Engineer: The starting design is a nanobody against an acylphosphatase-like domain-containing protein from Alphaproteobacteria.

Target: MDYESGEFGRGGQNLCAVELTYRGTLGEPFVAFAIDRARRLSLNGWISPGPDGVRIAAQGPQAMVDAFEIVCSLGPIQADVREWCRSDLQPGLNRDGFERR

Nanobody: EVQLVESGGGLVQPGGSLTLSCAASGFIPDDSINAWYRQAPGKKRELVAGINGVGKTNYMDSVKGRFTISRDNAKNSVYLQMNSLRAEDTAVYYCATIIFIREGGGPEIPILLWGQGTLVTVSS

This is the structural model for those sequences.
Amino acid sequence: MDYESGEFGRGGQNLCAVELTYRGTLGEPFVAFAIDRARRLSLNGWISPGPDGVRIAAQGPQAMVDAFEIVCSLGPIQADVREWCRSDLQPGLNRDGFERR
Amino acid sequence: EVQLVESGGGLVQPGGSLTLSCAASGFIPDDSINAWYRQAPGKKRELVAGINGVGKTNYMDSVKGRFTISRDNAKNSVYLQMNSLRAEDTAVYYCATIIFIREGGGPEIPILLWGQGTLVTVSS
Repeated sequence: MDYESGEFGRGGQNLCAVELTYRGTLGEPFVAFAIDRARRLSLNGWISPGPDGVRIAAQGPQAMVDAFEIVCSLGPIQADVREWCRSDLQPGLNRDGFERR
Repeated sequence: EVQLVESGGGLVQPGGSLTLSCAASGFIPDDSINAWYRQAPGKKRELVAGINGVGKTNYMDSVKGRFTISRDNAKNSVYLQMNSLRAEDTAVYYCATIIFIREGGGPEIPILLWGQGTLVTVSS
């Protein structure tokens, strides 16, 4: 509690990993947008579009992961993100970049 | 050095309304992302609403249709209009501004600015 209430988004040096699921009218513009943003933030993980939405696993410094979450919730002009959810993962995703699955 | 200051919190009855304000003390780029987060006692901080430089907004499901985020670049301010408030909306509300910078060939660095928080209590 104290860690998250006092340091949410601030100082963002601790490694964290999350799974994000985005739903809406997303399409390839959203996928390309998410890949570009994750790579700009040097996050590791993957993106997997599917019938129930676009699933993303992202790992990196907490500030960069938090920023990625909100950037994707807003999305590019060409996509309409209607909802999303986040859950924590254990750190340990592959550190070889961010790729489509 | 830019600081964010929230105001507008307080005690309100269920079904009531509040407007939260977040004023920045210095320059914030027009293409920054603004967000409101909240944290209830014993819970993790959660993203409530966001707005980007082109005016796109998003909201967590439980506040859609009740809360509205807006931004006035001329006043360097971001607002959260909260209507039809419920007991579960009780929390400390924090505004955040996210600025992305990149120098050279390195990764983009988010600069996160946080306010001190303003308490909203919804109780009869």

How does it sit, numbering each chain sequentially rather than by an antibody scheme?

Analyst: The binder's Ile33, Leu47, Ile98, Phe100 and Pro110 cover a hydrophobic, largely helical patch that includes target Leu41, Ala67, Ile70, Val71 and Leu74. In CDR2, Lys56 and Asn58 hydrogen-bond to the target's backbone. These structures and all binding effects are computed, not measured, however believable they seem.

Engineer: What does changing the binder's Glu108 to Asp do?

Analyst: It is predicted to be harmless. The shorter CDR3 side chain loses its salt bridge to target Arg40, but the packing and backbone hydrogen bond remain and may suffice. Glu108 stays.

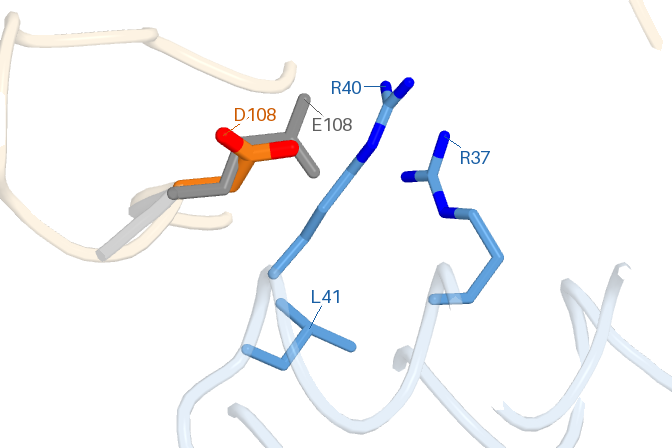
Glu108 to Asp, with the old side chain gray, the new one orange, and target Arg37, Arg40 and Leu41 blue. The close-ups each come from a single predicted structure, whose polar contacts are dashed; the text counts only contacts that most of the models share.

Engineer: And Thr57 to Val in CDR2?

Analyst: Predicted binding is unchanged, so Thr57 stays. With either a hydroxyl or a methyl, the residue only grazes target Leu74.

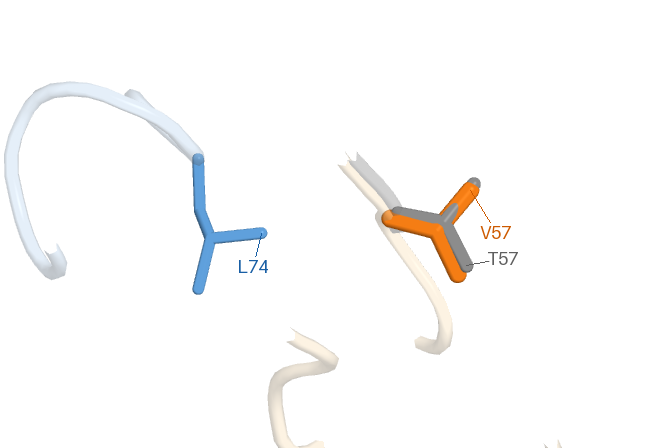
Thr57 to Val beside target Leu74.

Engineer: What about Ile111 to Thr in CDR3?

Analyst: This mutant is predicted to bind more tightly and becomes the working design. Isoleucine has no steady contact, and the smaller, polar threonine just brushes target Ser5. The benefit may come from a shifted pose, in which binder Arg45 forms a salt bridge with target Asp66.

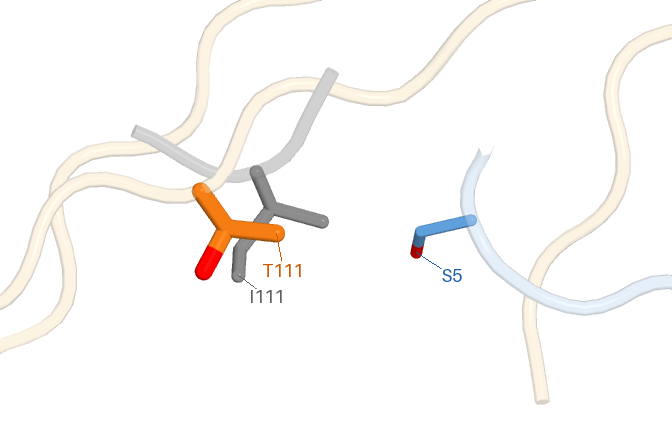
Ile111 to Thr near target Ser5.

Engineer: Next door, Leu112 to His?

Analyst: It comes out level in the prediction and is not kept. Leucine rests against target Ala63, which histidine hardly reaches. The binder moves, losing the Arg45 salt bridge but gaining CDR2 contacts with target Ser73 and Leu74, perhaps an even trade.

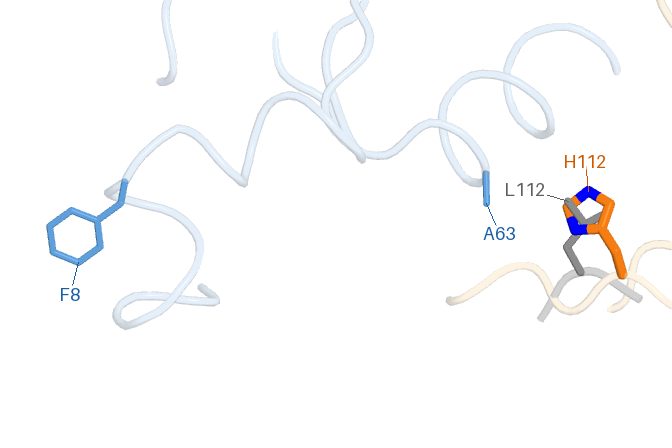
Leu112 to His with target Phe8 and Ala63.

Engineer: How does Asn34 to Ser in CDR1 fare?

Analyst: It is expected to be a much stronger binder, and Ser34 joins the working design. Neither residue holds a target contact. Binder Tyr37 gains packing against target Glu69, and binder Arg102 no longer sits near the like-charged target Arg40, but these indirect changes do not clearly explain so large a gain.

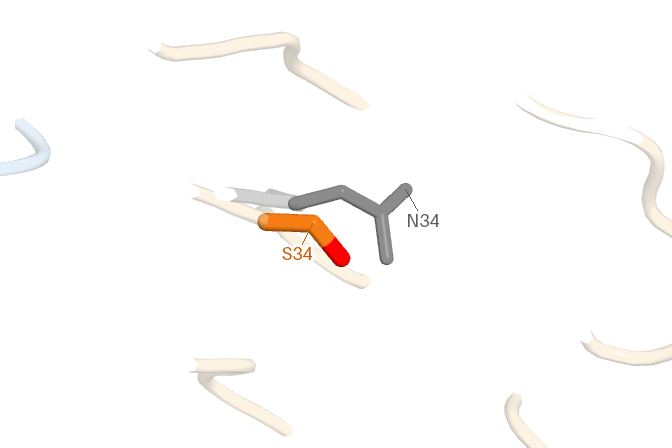
Asn34 to Ser, with no target residue close enough to draw.

Engineer: And Ile51 to Thr in CDR2?

Analyst: That comes out far behind in the prediction. Both residues only skim target Leu74, but the pose shifts and binder Tyr37 loses target Phe8 and Glu69. Isoleucine may support the nanobody's own fold.

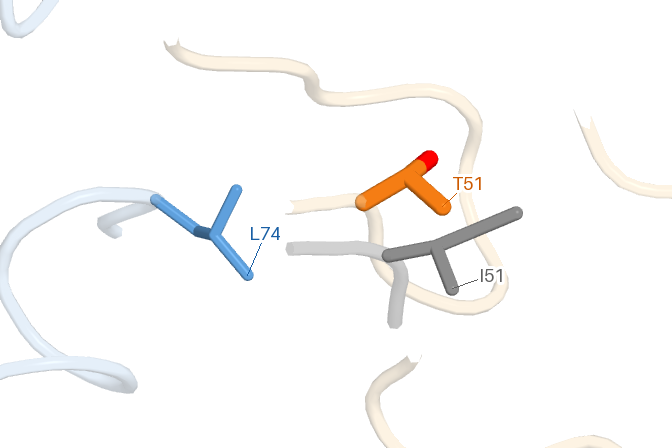
Ile51 to Thr beside target Leu74.

Engineer: What does Leu112 to His do with Ser34 present?

Analyst: Now it is predicted to bind far more weakly. Leucine here lies against target Ala63 and Asp66, whereas histidine finds no lasting contact, and the shifted binder loses Tyr37's hydrogen bond to target Glu69. A substitution's effect can depend on the rest of the sequence.

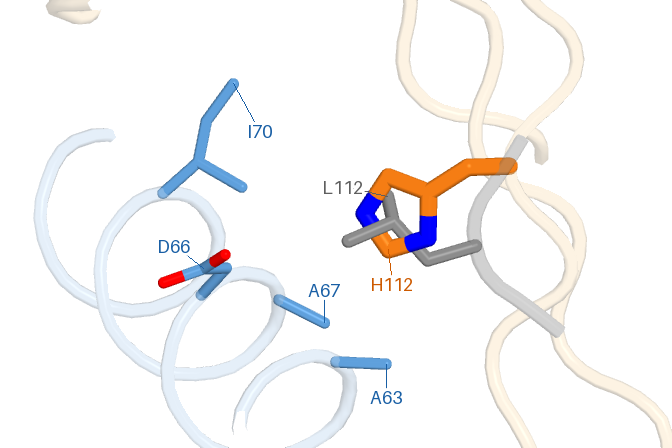
Leu112 to His among target Ala63, Asp66, Ala67 and Ile70.

Engineer: What about Asn58 to Thr?

Analyst: The prediction is about the same, and Asn58 stays. Asparagine hydrogen-bonds to the backbone of target Ser73 and Val81. Threonine keeps the Ser73 bond and the contact with target Trp84, while added packing against target Ser73 and Leu74 may offset the lost bond.

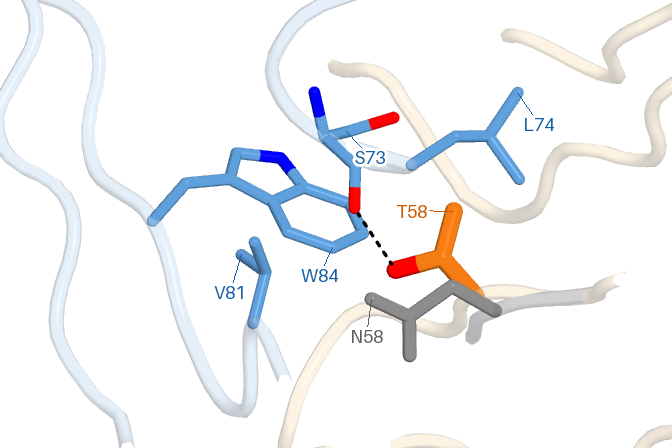
Asn58 to Thr with target Ser73, Leu74, Val81 and Trp84.

Engineer: And Asn58 to Pro?

Analyst: It is predicted to be very harmful. Proline touches the same target residues as threonine but cannot donate a hydrogen bond. Losing both backbone bonds is the likely cost.

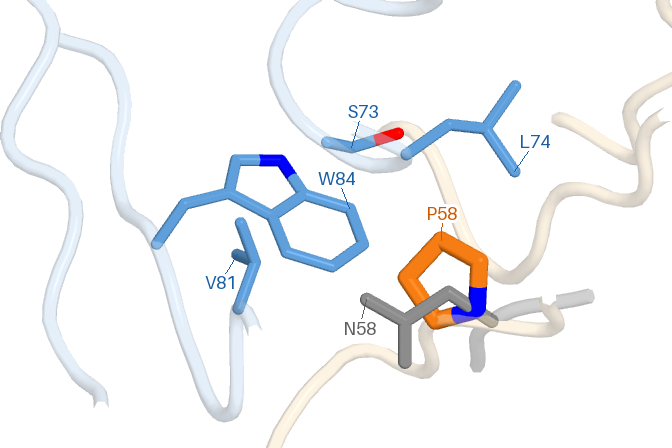
Asn58 to Pro with target Ser73, Leu74, Val81 and Trp84.

Engineer: How about Thr57 to Arg?

Analyst: This is predicted to be harmless, but is not carried forward. Even a long, charged side chain leaves only a glancing contact with target Leu74, suggesting a tolerant position.

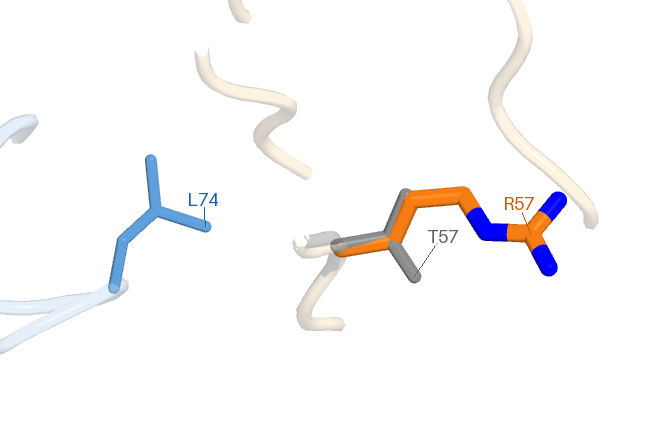
Thr57 to Arg beside target Leu74.

Engineer: What happens with Tyr59 to Trp in CDR2?

Analyst: The mutant is expected to be a much weaker binder. Both rings lightly touch target Trp84, and tryptophan also brushes target Arg82. Elsewhere, binder Tyr37 and Trp114 lose packing, so the larger ring may disturb the interface indirectly.

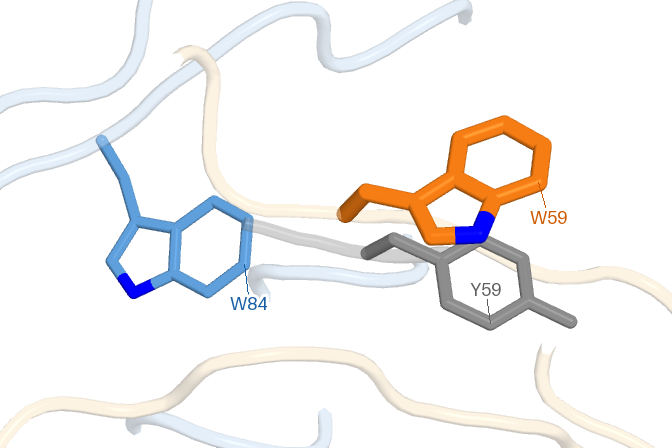
Tyr59 to Trp near target Trp84.

Engineer: And Ile33 to Phe in CDR1?

Analyst: It comes out far behind in the prediction. Phenylalanine presses against target Val71 and Leu74, which isoleucine only grazes in the working design. However, the pose shifts and binder Tyr37 loses target Glu69, as though the ring wedges the binder out of place.

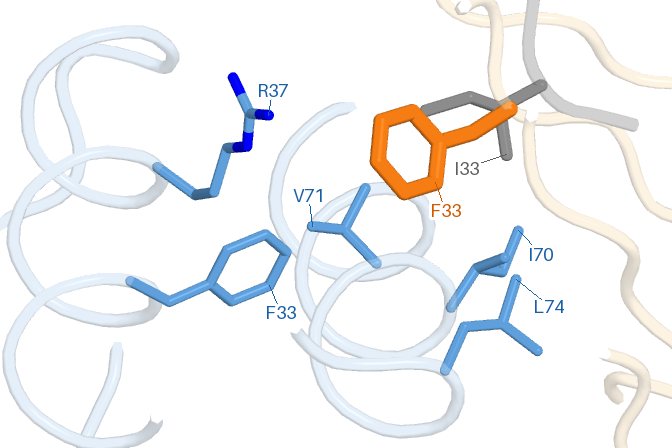
Binder Ile33 to Phe with target Phe33, Arg37, Ile70, Val71 and Leu74.

Engineer: What about Gly50 to Tyr in CDR2?

Analyst: It is predicted to bind far more weakly. Glycine sits just within reach of target Leu74, and with tyrosine the binder cannot be placed reliably. There may be no room for a ring, though no dependable contacts confirm that.

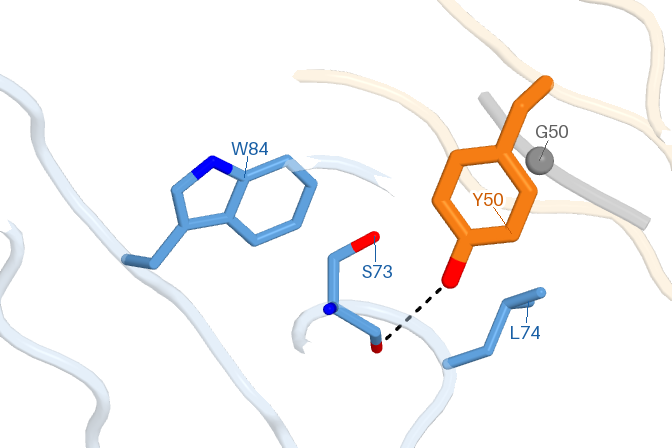
Gly50 to Tyr with target Ser73, Leu74 and Trp84.

Engineer: How does Asn58 to Met fare?

Analyst: A much weaker binder is expected. Methionine lies against target Leu74 and Trp84 but makes neither backbone hydrogen bond. Together with threonine and proline, it suggests that this position needs at least one such bond.

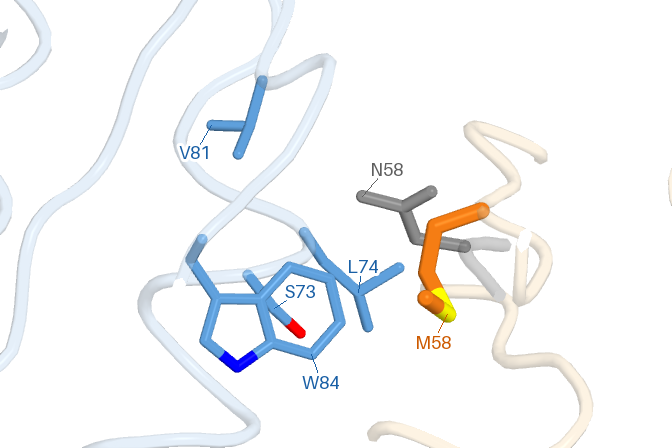
Asn58 to Met with target Ser73, Leu74, Val81 and Trp84.

Engineer: And Leu112 to Tyr?

Analyst: That is predicted to be harmful. Tyrosine gives up target Asp66, reaches target Phe8 and Gly9, and hydrogen-bonds to the backbone of target Ala63 and Ala67. But the binder moves, separating its Ala35 from target Ile70 and its Tyr37 from target Glu69. Those losses seem to outweigh the gains.

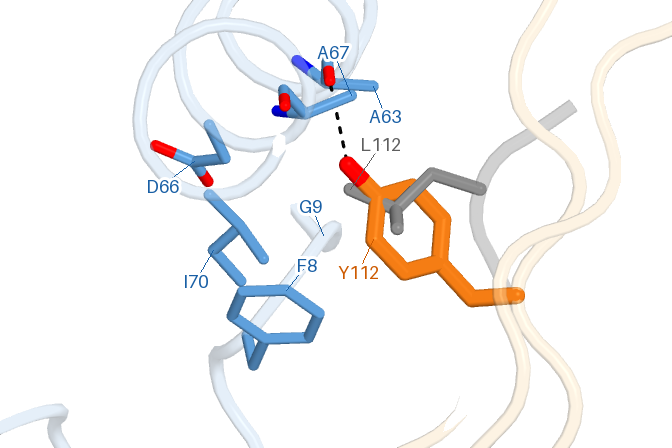
Leu112 to Tyr among target Phe8, Gly9, Ala63, Asp66, Ala67 and Ile70.

Engineer: What does Pro110 to Thr in CDR3 do?

Analyst: It comes out ahead in the prediction and enters the working design. Threonine keeps proline's contact with target Leu41 and adds target Met64, while binder Leu47 gains a backbone hydrogen bond to target Trp84. Removing the rigid ring may let the loop settle better.

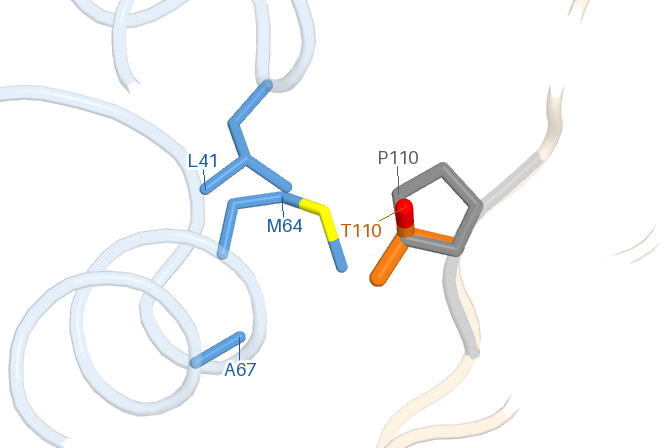
Pro110 to Thr with target Leu41, Met64 and Ala67.

Engineer: And Asn58 to Thr with Thr110 present?

Analyst: Predicted binding again holds level, so Asn58 remains. As before, threonine keeps the bond to target Ser73 and trades the one to target Val81 for extra packing.

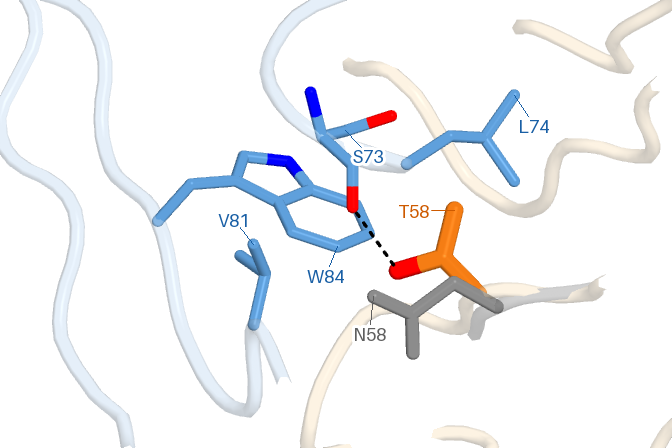
Asn58 to Thr beside target Ser73, Leu74, Val81 and Trp84.

Engineer: What about Lys56 to Tyr?

Analyst: It is predicted to be harmless, with no gain, so Lys56 stays. Lysine's hydrogen bonds to the backbone of target Leu74, Pro76 and Ala79 give way to packing against Leu74. New contacts elsewhere, including a salt bridge from binder Glu108 to target Arg37, may compensate.

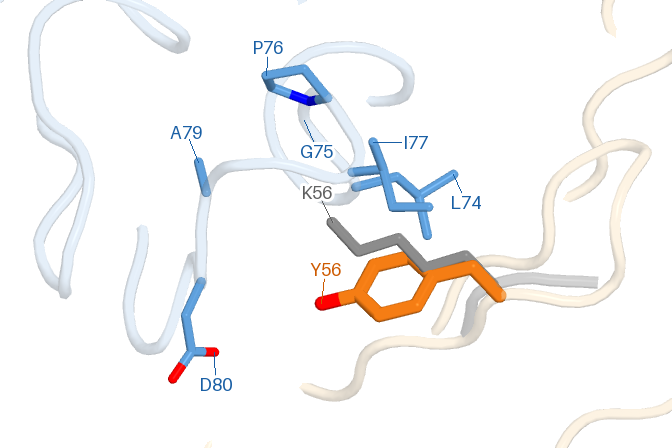
Lys56 to Tyr near target Leu74, Pro76 and Ala79.

Engineer: Which design ranks best overall?

Analyst: The one combining Asn34 to Ser, Pro110 to Thr and Ile111 to Thr, which is predicted to bind far more tightly than the start: EVQLVESGGGLVQPGGSLTLSCAASGFIPDDSISAWYRQAPGKKRELVAGINGVGKTNYMDSVKGRFTISRDNAKNSVYLQMNSLRAEDTAVYYCATIIFIREGGGPEITTLLWGQGTLVTVSS

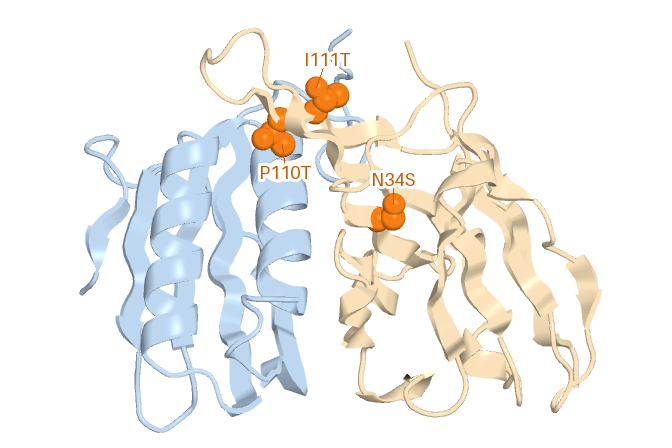
The final complex, with the target pale blue, the binder pale orange and the substituted side chains as orange spheres.

Engineer: So what does this target want from a binder?

Analyst: The predictions favor hydrophobic cover for the target helix around Ala63, Ala67 and Ile70, supplied by binder Ala35, Leu47, Ile98 and Leu112. Binder Tyr37 lies against target Glu69 and hydrogen-bonds to it, a pairing eroded in most mutants predicted to be weaker. Salt bridges join binder Lys44 to target Asp88 and binder Glu108 to target Arg40, though the latter seems dispensable in the starting design.

On the binder, they favor a compact hydrogen-bond donor at 58, either asparagine or threonine, and small polar residues at 34, 110 and 111. Position 57 tolerates valine or arginine, and 56 accepts tyrosine. They argue against added bulk at 33, 50 and 59, threonine at 51, proline or methionine at 58, and aromatic replacements for Leu112 once Ser34 is present. Extra local contact appears to be worth little when it unseats the binder from the target helix.